# Edits to a minibinder against a UspA domain-containing protein

The target was a UspA domain-containing protein.

Target sequence: MFETVLLAIDHSSQTTETEAVGLQLARQHGSRVVLLSVVEEEEGSMHDPVAVTQLLEQARSRFEQAGLPCDVFERQGKPAFVIGDVADEINADVIVIGTRGITLEEDQHSTAARVIQLAPCPVLVVP

Starting binder sequence: SRFKLPFAGGGGEDYALLSMPMRVSREELEEAIEEFYDMKEEIEEELGPSERLDEATEIAEELFDDISEELEESPDGEVEANVPMLVMDDKQ

The two are predicted to dock like this:
């Protein structure tokens, strides 16, 4: 049912919980996992592309150690717009996000709602 | 249709907000809102009130408001929208 899972990765403390949900979902369905981090343009915890690349590689390692095939995408832009664009590009069957750390310029509730509004597929939000 | 979620979290039942694309009428939106709050009540009875549940509720309420506005502008009385629901992992 879920062949491709798109999981948003950031520096928030919630990322570990969000990854666990994504990992379990992917394992249950034998899914291809795509990890995505969005580099924010000016400020925030995700503004440094070198740090974001390291964050993504660490997440990839965790998924590969769990035995799941995994690709990583790093993109610059506004999180909700980028997440929707990548989901469409890869034909994601589900997007997994948390409620914190996916936005710099909006409150976290508005960003998750924007991801849902723009998504071409189901969205699972881990609160 | 019910969607069973696997949670790797710490001990016992947990929940998440799931958004599903569907075509909805005003009546179906009202039913989805009613079902959302019924599930919220069940979660509060089993796990207690929490900021996590309040955050999920605020996201869903924003989405429900947006869908309601789209329905008012729809010439056919239906819209395609991502409808939120609370899903709870029973026990596994």
């Amino acid at each position: 049912m879920f062949e491709t899972v798109l999981l948003a990765i950031d520096h928030s403390s919630q990322t570990t919980e969000t990854e666990a949900v994504g990992l379990q979902l992917a394992r249950q369905h034998g899914s291809r996992v795509v990890l995505l981090s969005v580099v924010e343009e000016e400020e925030g915890s995700m503004h440094d592309p070198v740090a974001v690349t390291q964050l993504l590689e660490q997440a990839r390692s965790r998924f590969e150690q769990a035995g799941l095939p995994c690709d990583v995408f790093e993109r610059q832009g506004k999180p909700a717009f980028v997440i929707g664009d990548v989901a469409d590009e890869i034909n994601a069957d589900v997007i997994v996000i948390g409620t914190r750390g996916i936005t710099l310029e909006e409150d976290q509730h508005s960003t998750a709602a924007r991801v849902i509004q723009l998504a071409p597929c189901p969205v699972l939000v881990v609160p | 249709s019910r969607f069973k979620l696997p949670f790797a979290g710490g001990g016992g039942e947990d929940y998440a907000l799931l958004s599903m694309p569907m075509r909805v009428s005003r009546e179906e939106l009202e039913e989805a809102i009613e079902e959302f709050y019924d599930m919220k009540e069940e979660i509060e009875e089993e796990l207690g009130p929490s900021e996590r549940l309040d955050e999920a509720t605020e996201i869903a309420e924003e989405l429900f408001d947006d869908i309601s506005e789209e329905l008012e502008e729809s010439p056919d009385g239906e819209v395609e929208a991502n409808v939120p629901m609370l899903v709870m992992d029973d026990k596994q």

All structures and binding changes described here were predicted by computation, not observed in experiments.

## Round 1: R to M at position 52 and E to D at position 62

R to M at position 52 and E to D at position 62 likely made a poorer binder than the parent sequence (the best design so far, here the starting one), and neither edit was kept. In the binder's second helix, R52 had rested against target P127 and hydrogen-bonded to its backbone. M52 touched target P127 and Q14 but could not supply that bond. Binder E62 had only grazed target H109, S110 and A113, whereas the shorter D62 settled against H109.

Elsewhere, binder F3 gained contacts, but F7 left target V21, A56 left target P127, and E55 lost its hydrogen bond to target T99. The decline could not be assigned to either edit alone.

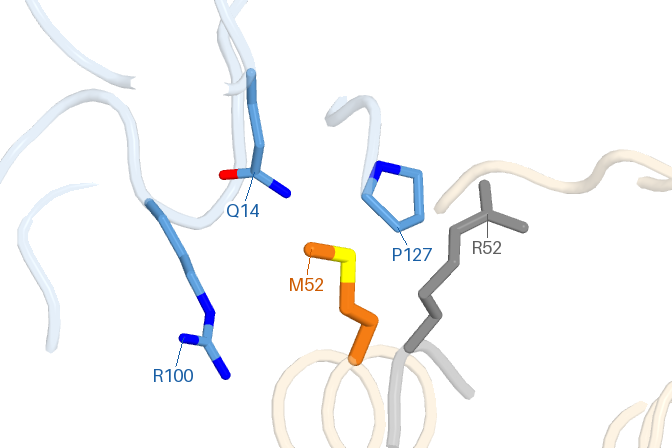
R to M at position 52 near target Q14, R100 and P127, with the old side chain in gray, the new one in orange and target residues in blue. Only one of the repeated predictions is pictured each time, with dashes for its possible hydrogen bonds; the description keeps to bonds found in a majority of the models.

## Round 2: S to D at position 19 and N to L at position 82

The variant with S to D at position 19 and N to L at position 82 was predicted to bind far less tightly than the parent sequence, and was discarded. S19, in the binder's first strand, had paired backbone to backbone with target V123 and lain against target I116. N82, in the second strand, had touched the same isoleucine and hydrogen-bonded to its backbone.

The variant could not be placed reliably on the target, so its contacts were unknown. Aspartate may have brought a charge too near a nonpolar surface, and a leucine side chain cannot hydrogen-bond, but the two effects were not separated.

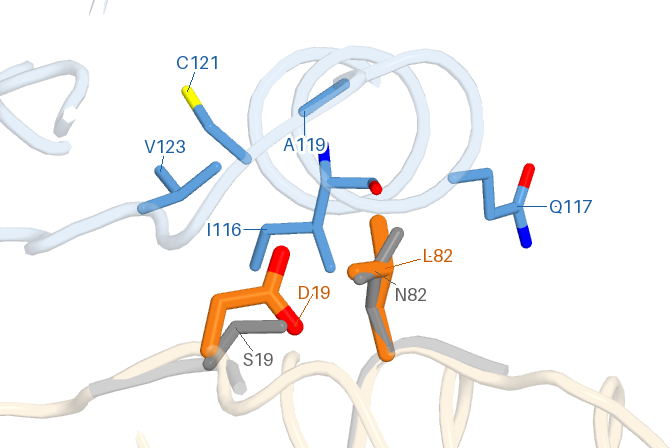
S to D at position 19 and N to L at position 82, overlaid on the parent sequence's pose, with target I116, Q117, A119, C121 and V123.

## Round 3: S to L at position 19 and R to L at position 52

With S to L at position 19 and R to L at position 52, binding was expected to weaken greatly, and the parent sequence stayed. The binder adopted a different pose. Its L19 paired with the backbone of target V125 instead of V123 and leaned on target L124, while its L52 lay by target C121 and P122 instead of P127. One reading was that leucine did not fit the space serine had occupied, although the edit at position 52 could also have contributed.

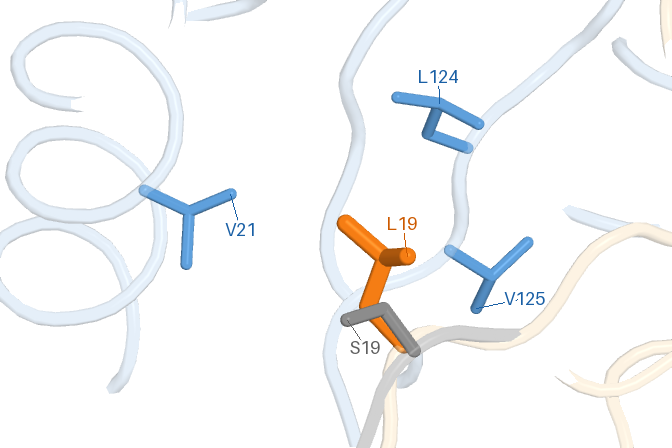
S to L at position 19, with the old binder overlaid on the new pose, beside target V21, L124 and V125.

## Round 4: L to I at position 18 and E to L at position 62

L to I at position 18 together with E to L at position 62 gave a binder predicted to be poorer than the parent sequence, so both were dropped. In the binder's first strand, I18 met target L124 as leucine had. In the second helix, L62 only brushed target H109, leaving a hydrophobic side chain with little to cover. Binder S19 gained a hydrogen bond to the backbone of target V123, and binder A56 lost touch with target P127. These small shifts did not identify a cause.

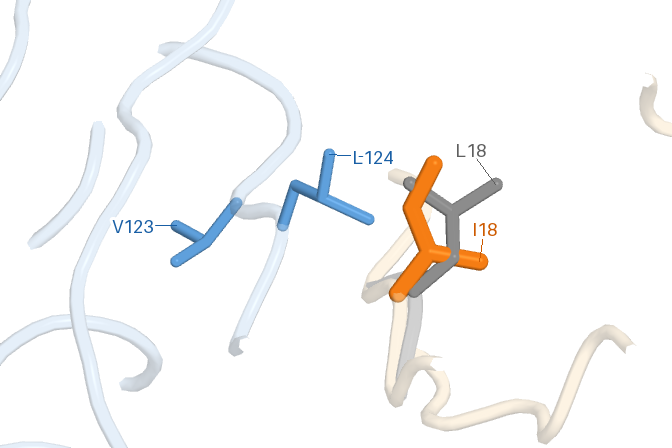
L to I at position 18, shown with target V123 and L124.

## Round 5: L to I at position 18

The variant carrying only L to I at position 18 was modelled as binding less tightly than the parent sequence, and was not kept. Contact with target L124 persisted, and binder S19 again gained its bond to target V123. However, binder E55 lost its hydrogen bond to target T99, and binder R52 came close to the like charge of target R100.

This conservative edit was thus enough to incur a predicted penalty. Isoleucine branches nearer the backbone than leucine, which may have altered how the strand sat against the target.

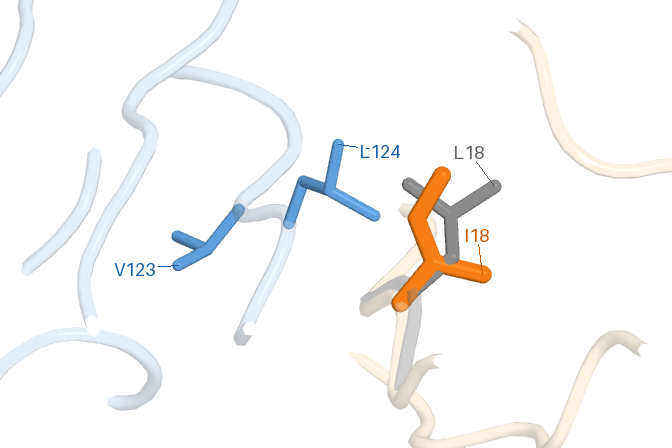
Target V123 and L124 beside the edit of L to I at position 18.

## Round 6: A to L at position 56

When A to L at position 56 was applied, binding was predicted to strengthen, and the variant became the parent sequence. The alanine, in the binder's second helix, had reached only target P127. Leucine kept that contact and extended to target T99 and V125. The larger nonpolar side chain probably filled space left empty between the helix and the end of the target's last strand, which apparently outweighed the loss of the hydrogen bond from binder E55 to target T99.

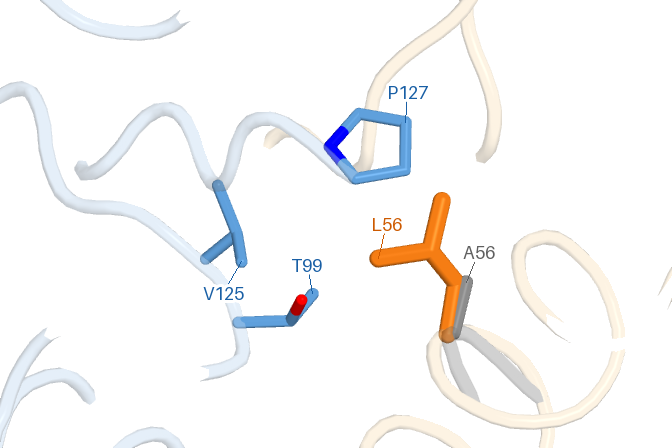
A to L at position 56 among target T99, V125 and P127.

## Round 7: L to M at position 17

L to M at position 17 left predicted binding on par with the parent sequence, which was retained. In the binder's first strand, both residues lay against target V125 and shared a backbone hydrogen bond with it. Methionine, nonpolar and similar in size, seemed an adequate substitute. Binder E55 regained its bond to target T99 without evident benefit.

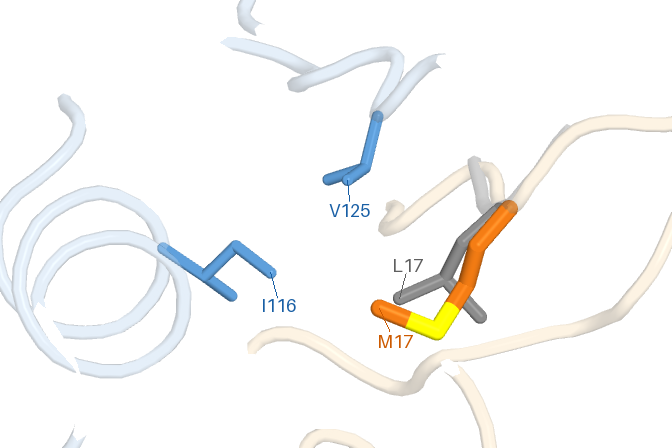
L to M at position 17, shown with target I116 and V125.

## Round 8: E to S at position 62

The variant with E to S at position 62 was computed to bind about as tightly as the parent sequence, and was not carried forward. Serine replaced the glutamate's glancing contacts with a hydrogen bond to target H109, while binder I59 lost contact with target H109 and A112. The gain and losses may have cancelled, or this peripheral position may have contributed little.

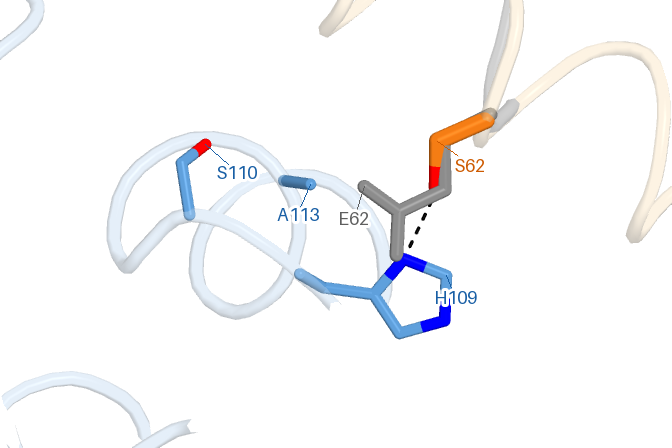
E to S at position 62 near target H109, S110 and A113.

## Round 9: P to H at position 6 and N to S at position 82

With P to H at position 6 and N to S at position 82, the hold on the target was expected to strengthen, and both edits joined L56 in the parent sequence. In the binder's N-terminal loop, proline had rested on target L25. Histidine instead lay against target Q24 and hydrogen-bonded to it, and neighbouring binder L5 gained contact with target F2 and L25. Binder S82 preserved the asparagine's contact with target I116 and its hydrogen bond to that residue's backbone.

The new contacts centred on the loop, where a polar ring plausibly suited the glutamine of the target's helix. Neither edit was tested alone, however, so the credit belonged to the pair.

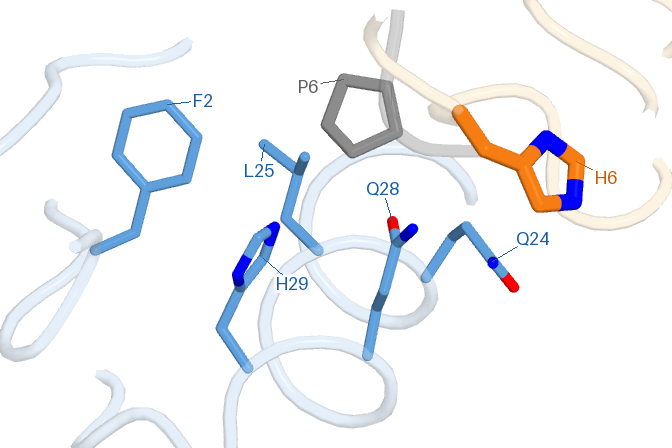
P to H at position 6, shown with target F2, Q24, L25, Q28 and H29.

## Round 10: D to E at position 38 and D to Y at position 89

D to E at position 38 and D to Y at position 89 produced a binder predicted to match the parent sequence, and neither was adopted. Position 38, in the binder's first helix, had no lasting contact with the target before or after. In the C-terminal loop, Y89 reached target V21, where aspartate had held no steady contact. The binder's N-terminal loop also traded contacts around target F2, Q24 and Q28, to no apparent advantage.

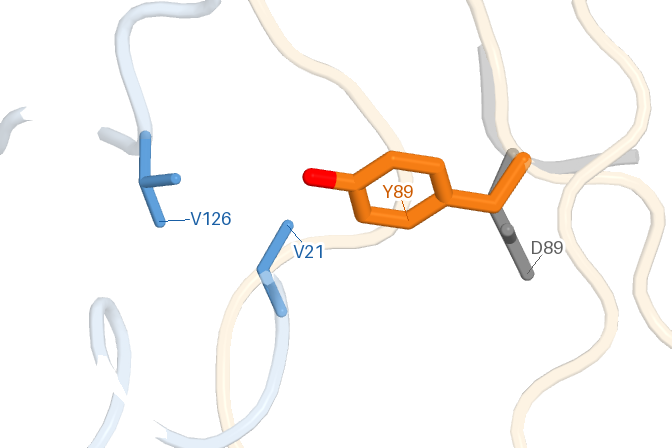
D to Y at position 89 near target V21 and V126.

## Round 11: D to Y at position 89

The variant with only D to Y at position 89 was predicted to bind about as tightly as the parent sequence, which again stayed. Tyrosine still reached target V21, and binder E62 gained a hydrogen bond to the backbone of target S110. As in the previous round, binder L5 and H6 no longer lay snugly against target F2 and Q24, respectively. The added contact in one loop may have been offset by losses in the other.

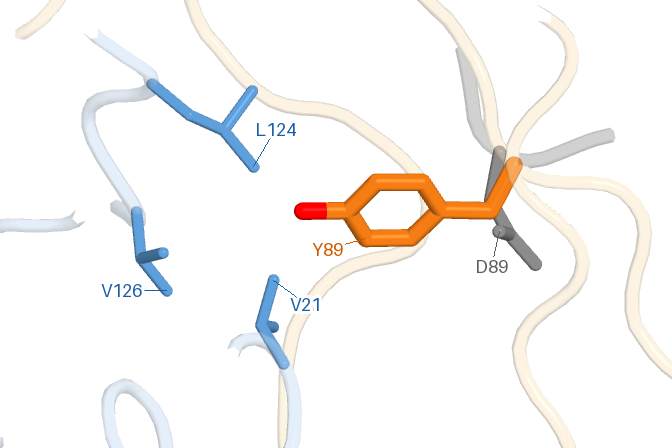
D to Y at position 89, shown with target V21, L124 and V126.

## Round 12: R to Y at position 52

When R to Y at position 52 was applied, binding was expected to weaken, and the edit was rejected. Tyrosine stayed against target P127 but lacked the arginine's hydrogen bond to its backbone, and binder L5 lost contact with target F2 and L25. A rigid aromatic ring may have fitted the end of the target chain less well than a long, flexible side chain.

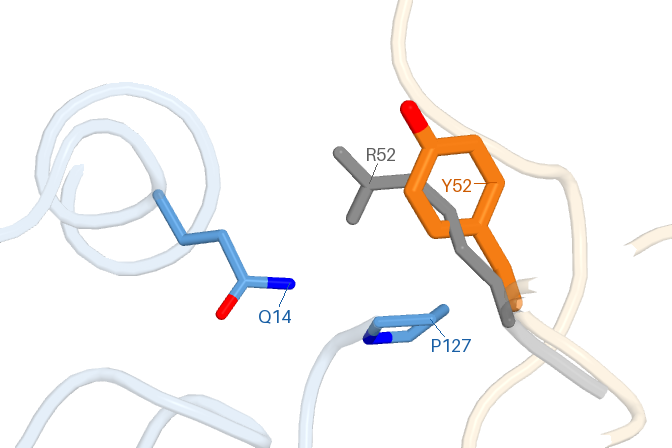
R to Y at position 52 beside target Q14 and P127.

## Round 13: L to V at position 17 and V to W at position 87

L to V at position 17 with V to W at position 87 made a binder predicted to be far poorer than the parent sequence, and both were discarded. Binder V17 kept the backbone hydrogen bond with target V125 but no longer nestled against it, presumably because valine was too short. In the binder's second strand, V87 had skimmed target L124, whereas W87 found no stable partner on the target. Binder L5 and H6 also lost packing against target L25 and Q24. Either a gap at position 17 or the bulk of tryptophan could have been responsible.

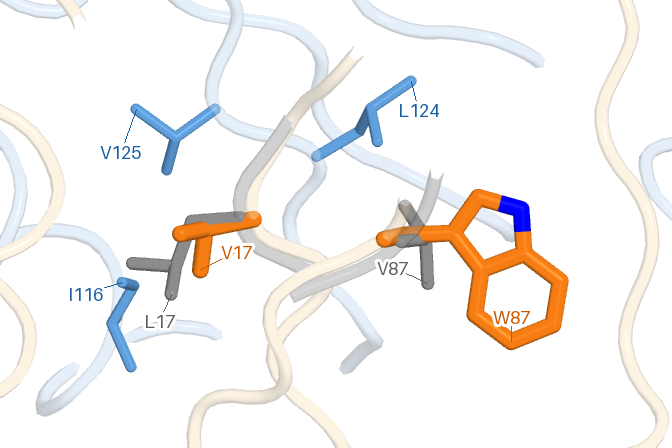
L to V at position 17 and V to W at position 87, with target I116, L124 and V125.

## Round 14: S to V at position 19

The variant with S to V at position 19 was modelled as binding less tightly than the parent sequence, and was set aside. Valine retained the contact with target I116 and the backbone pairing with target V123. In the binder's second helix, however, I59 lost target A113 and L63 lost target Q117, while in the loop L5 moved from target F2 to L124. The branched side chain may have nudged the helix away. A need for a small residue here would also fit the paired edits of rounds 2 and 3.

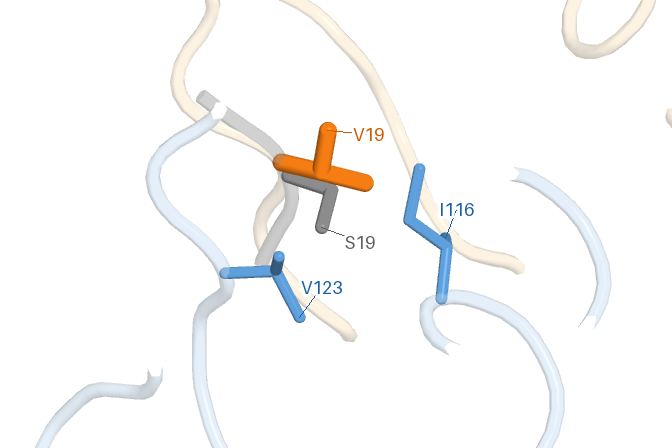
S to V at position 19, shown with target I116 and V123.

## Round 15: R to M at position 52

With R to M at position 52 alone, binding was expected to remain essentially unchanged, and the parent sequence kept its arginine. Methionine lay against target P127 without the hydrogen bond. That bond therefore seemed dispensable in this background, and the penalty for tyrosine more probably reflected shape. The result cast some suspicion on E to D at position 62 in round 1, although the parent sequence had changed in between.

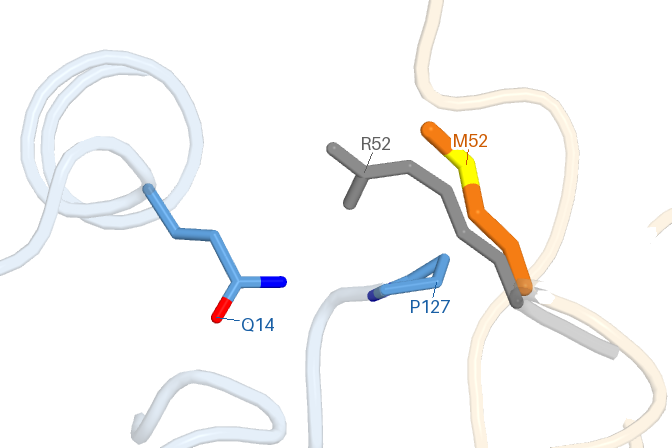
R to M at position 52 beside target Q14 and P127.

## Round 16: Y to W at position 15

Y to W at position 15 gave a binder predicted to be level with the parent sequence, and was not retained. Both aromatic residues, in the binder's first strand, rested on target P127, a pairing common between flat rings and proline. The larger ring found no new partner, and lost contacts between binder F7 and target V21 and between binder L56 and target V125 carried no clear cost.

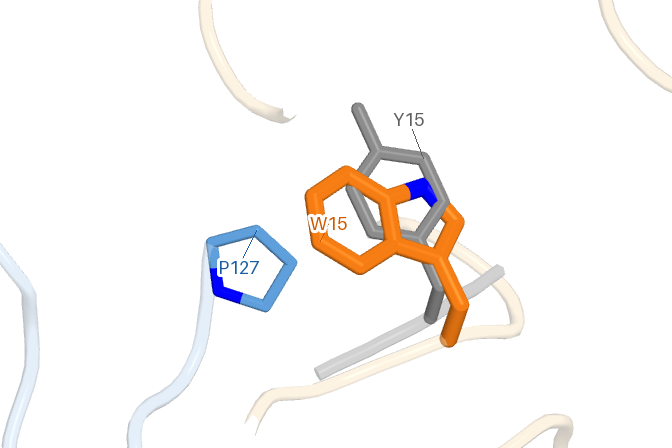
Y to W at position 15 next to target P127.

## Round 17: L to Y at position 63 and D to E at position 66

The variant with L to Y at position 63 and D to E at position 66 was computed to bind far less tightly than the parent sequence, and was rejected. In the binder's second helix, L63 had covered target A113, I116 and Q117. Tyrosine still touched I116 and Q117 and hydrogen-bonded to their backbones, but left A113. The longer E66 gave up the aspartate's hydrogen bond to target Q117, and binder L5 lost target L25.

The new hydrogen bonds evidently did not compensate. The closely fitted helices may have had no room for larger side chains, though neither edit was isolated.

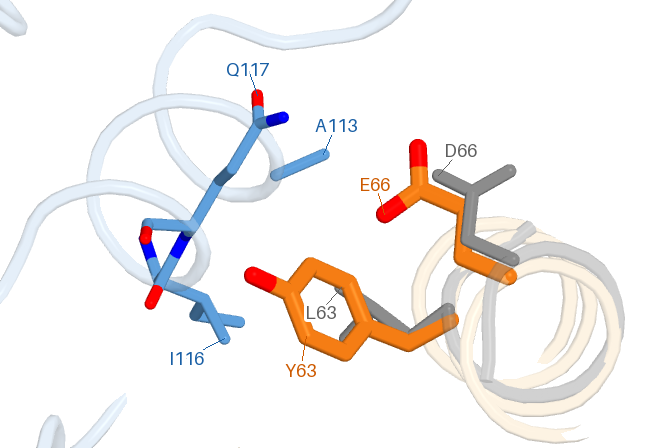
L to Y at position 63 and D to E at position 66, with target A113, I116 and Q117.

## Round 18: L to M at position 17

When L to M at position 17 was applied to the parent sequence, now carrying H6 and S82, predicted binding stayed about the same, and leucine was retained. As in round 7, methionine preserved both the packing and the backbone hydrogen bond with target V125, suggesting that either side chain had sufficient reach.

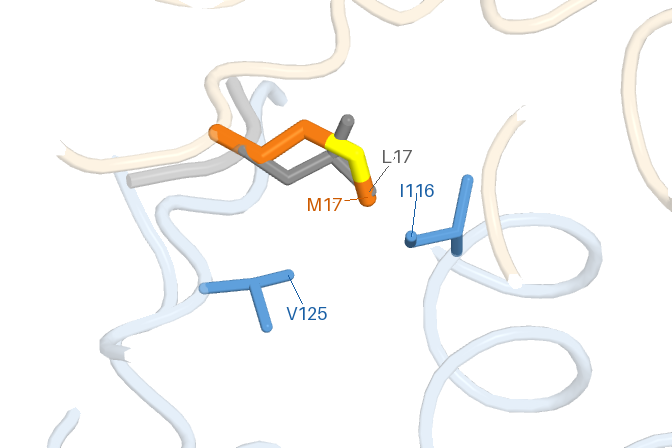
Target I116 and V125 beside the edit of L to M at position 17.

## The final design and what the predictions favored

The best design was that of round 9, which combined A to L at position 56, P to H at position 6 and N to S at position 82. It was predicted to be a far better binder than the starting sequence.

Final binder sequence: SRFKLHFAGGGGEDYALLSMPMRVSREELEEAIEEFYDMKEEIEEELGPSERLDELTEIAEELFDDISEELEESPDGEVEASVPMLVMDDKQ

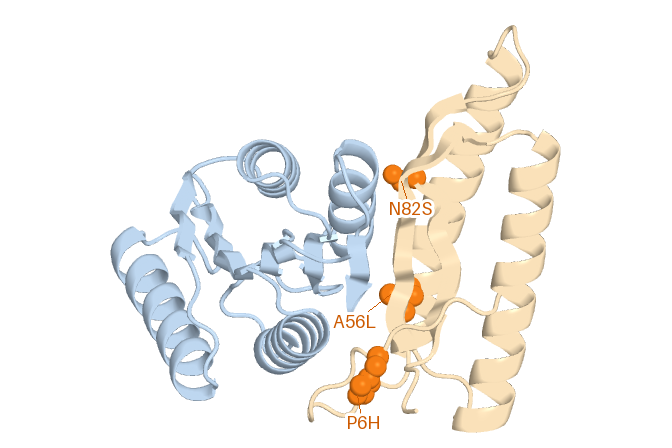
The whole final complex, with the target in pale blue, the binder in pale orange and the side chains that differ from the start as orange spheres.

The modelled interface centred on the binder's first strand, whose positions 17 and 19 paired with the backbone of target V125 and V123. Here the predictions favored leucine or methionine at position 17, leucine over isoleucine at 18, a small serine at 19, and tyrosine or tryptophan at 15 against target P127.

In the binder's second helix, leucine at position 56, reaching target T99, V125 and P127, was the only edit predicted to help on its own. Position 52 suited a long, flexible arginine or methionine. Binder I59 and L63 covered the target helix from A112 to Q117, flanked by a salt bridge from binder E55 to target R100 and a hydrogen bond from binder D66 to target Q117. Histidine at position 6 and serine at 82, hydrogen-bonded to target Q24 and the backbone of target I116, were favored as a pair.

The predictions offered no reward for the edits at binder positions 38 and 89, or for serine at 62. They argued against isoleucine at 18, valine at 19 and tyrosine at 52. The combinations most to be avoided were those that put aspartate or leucine at 19, shortened 17 while enlarging 87, or enlarged 63 and 66 together.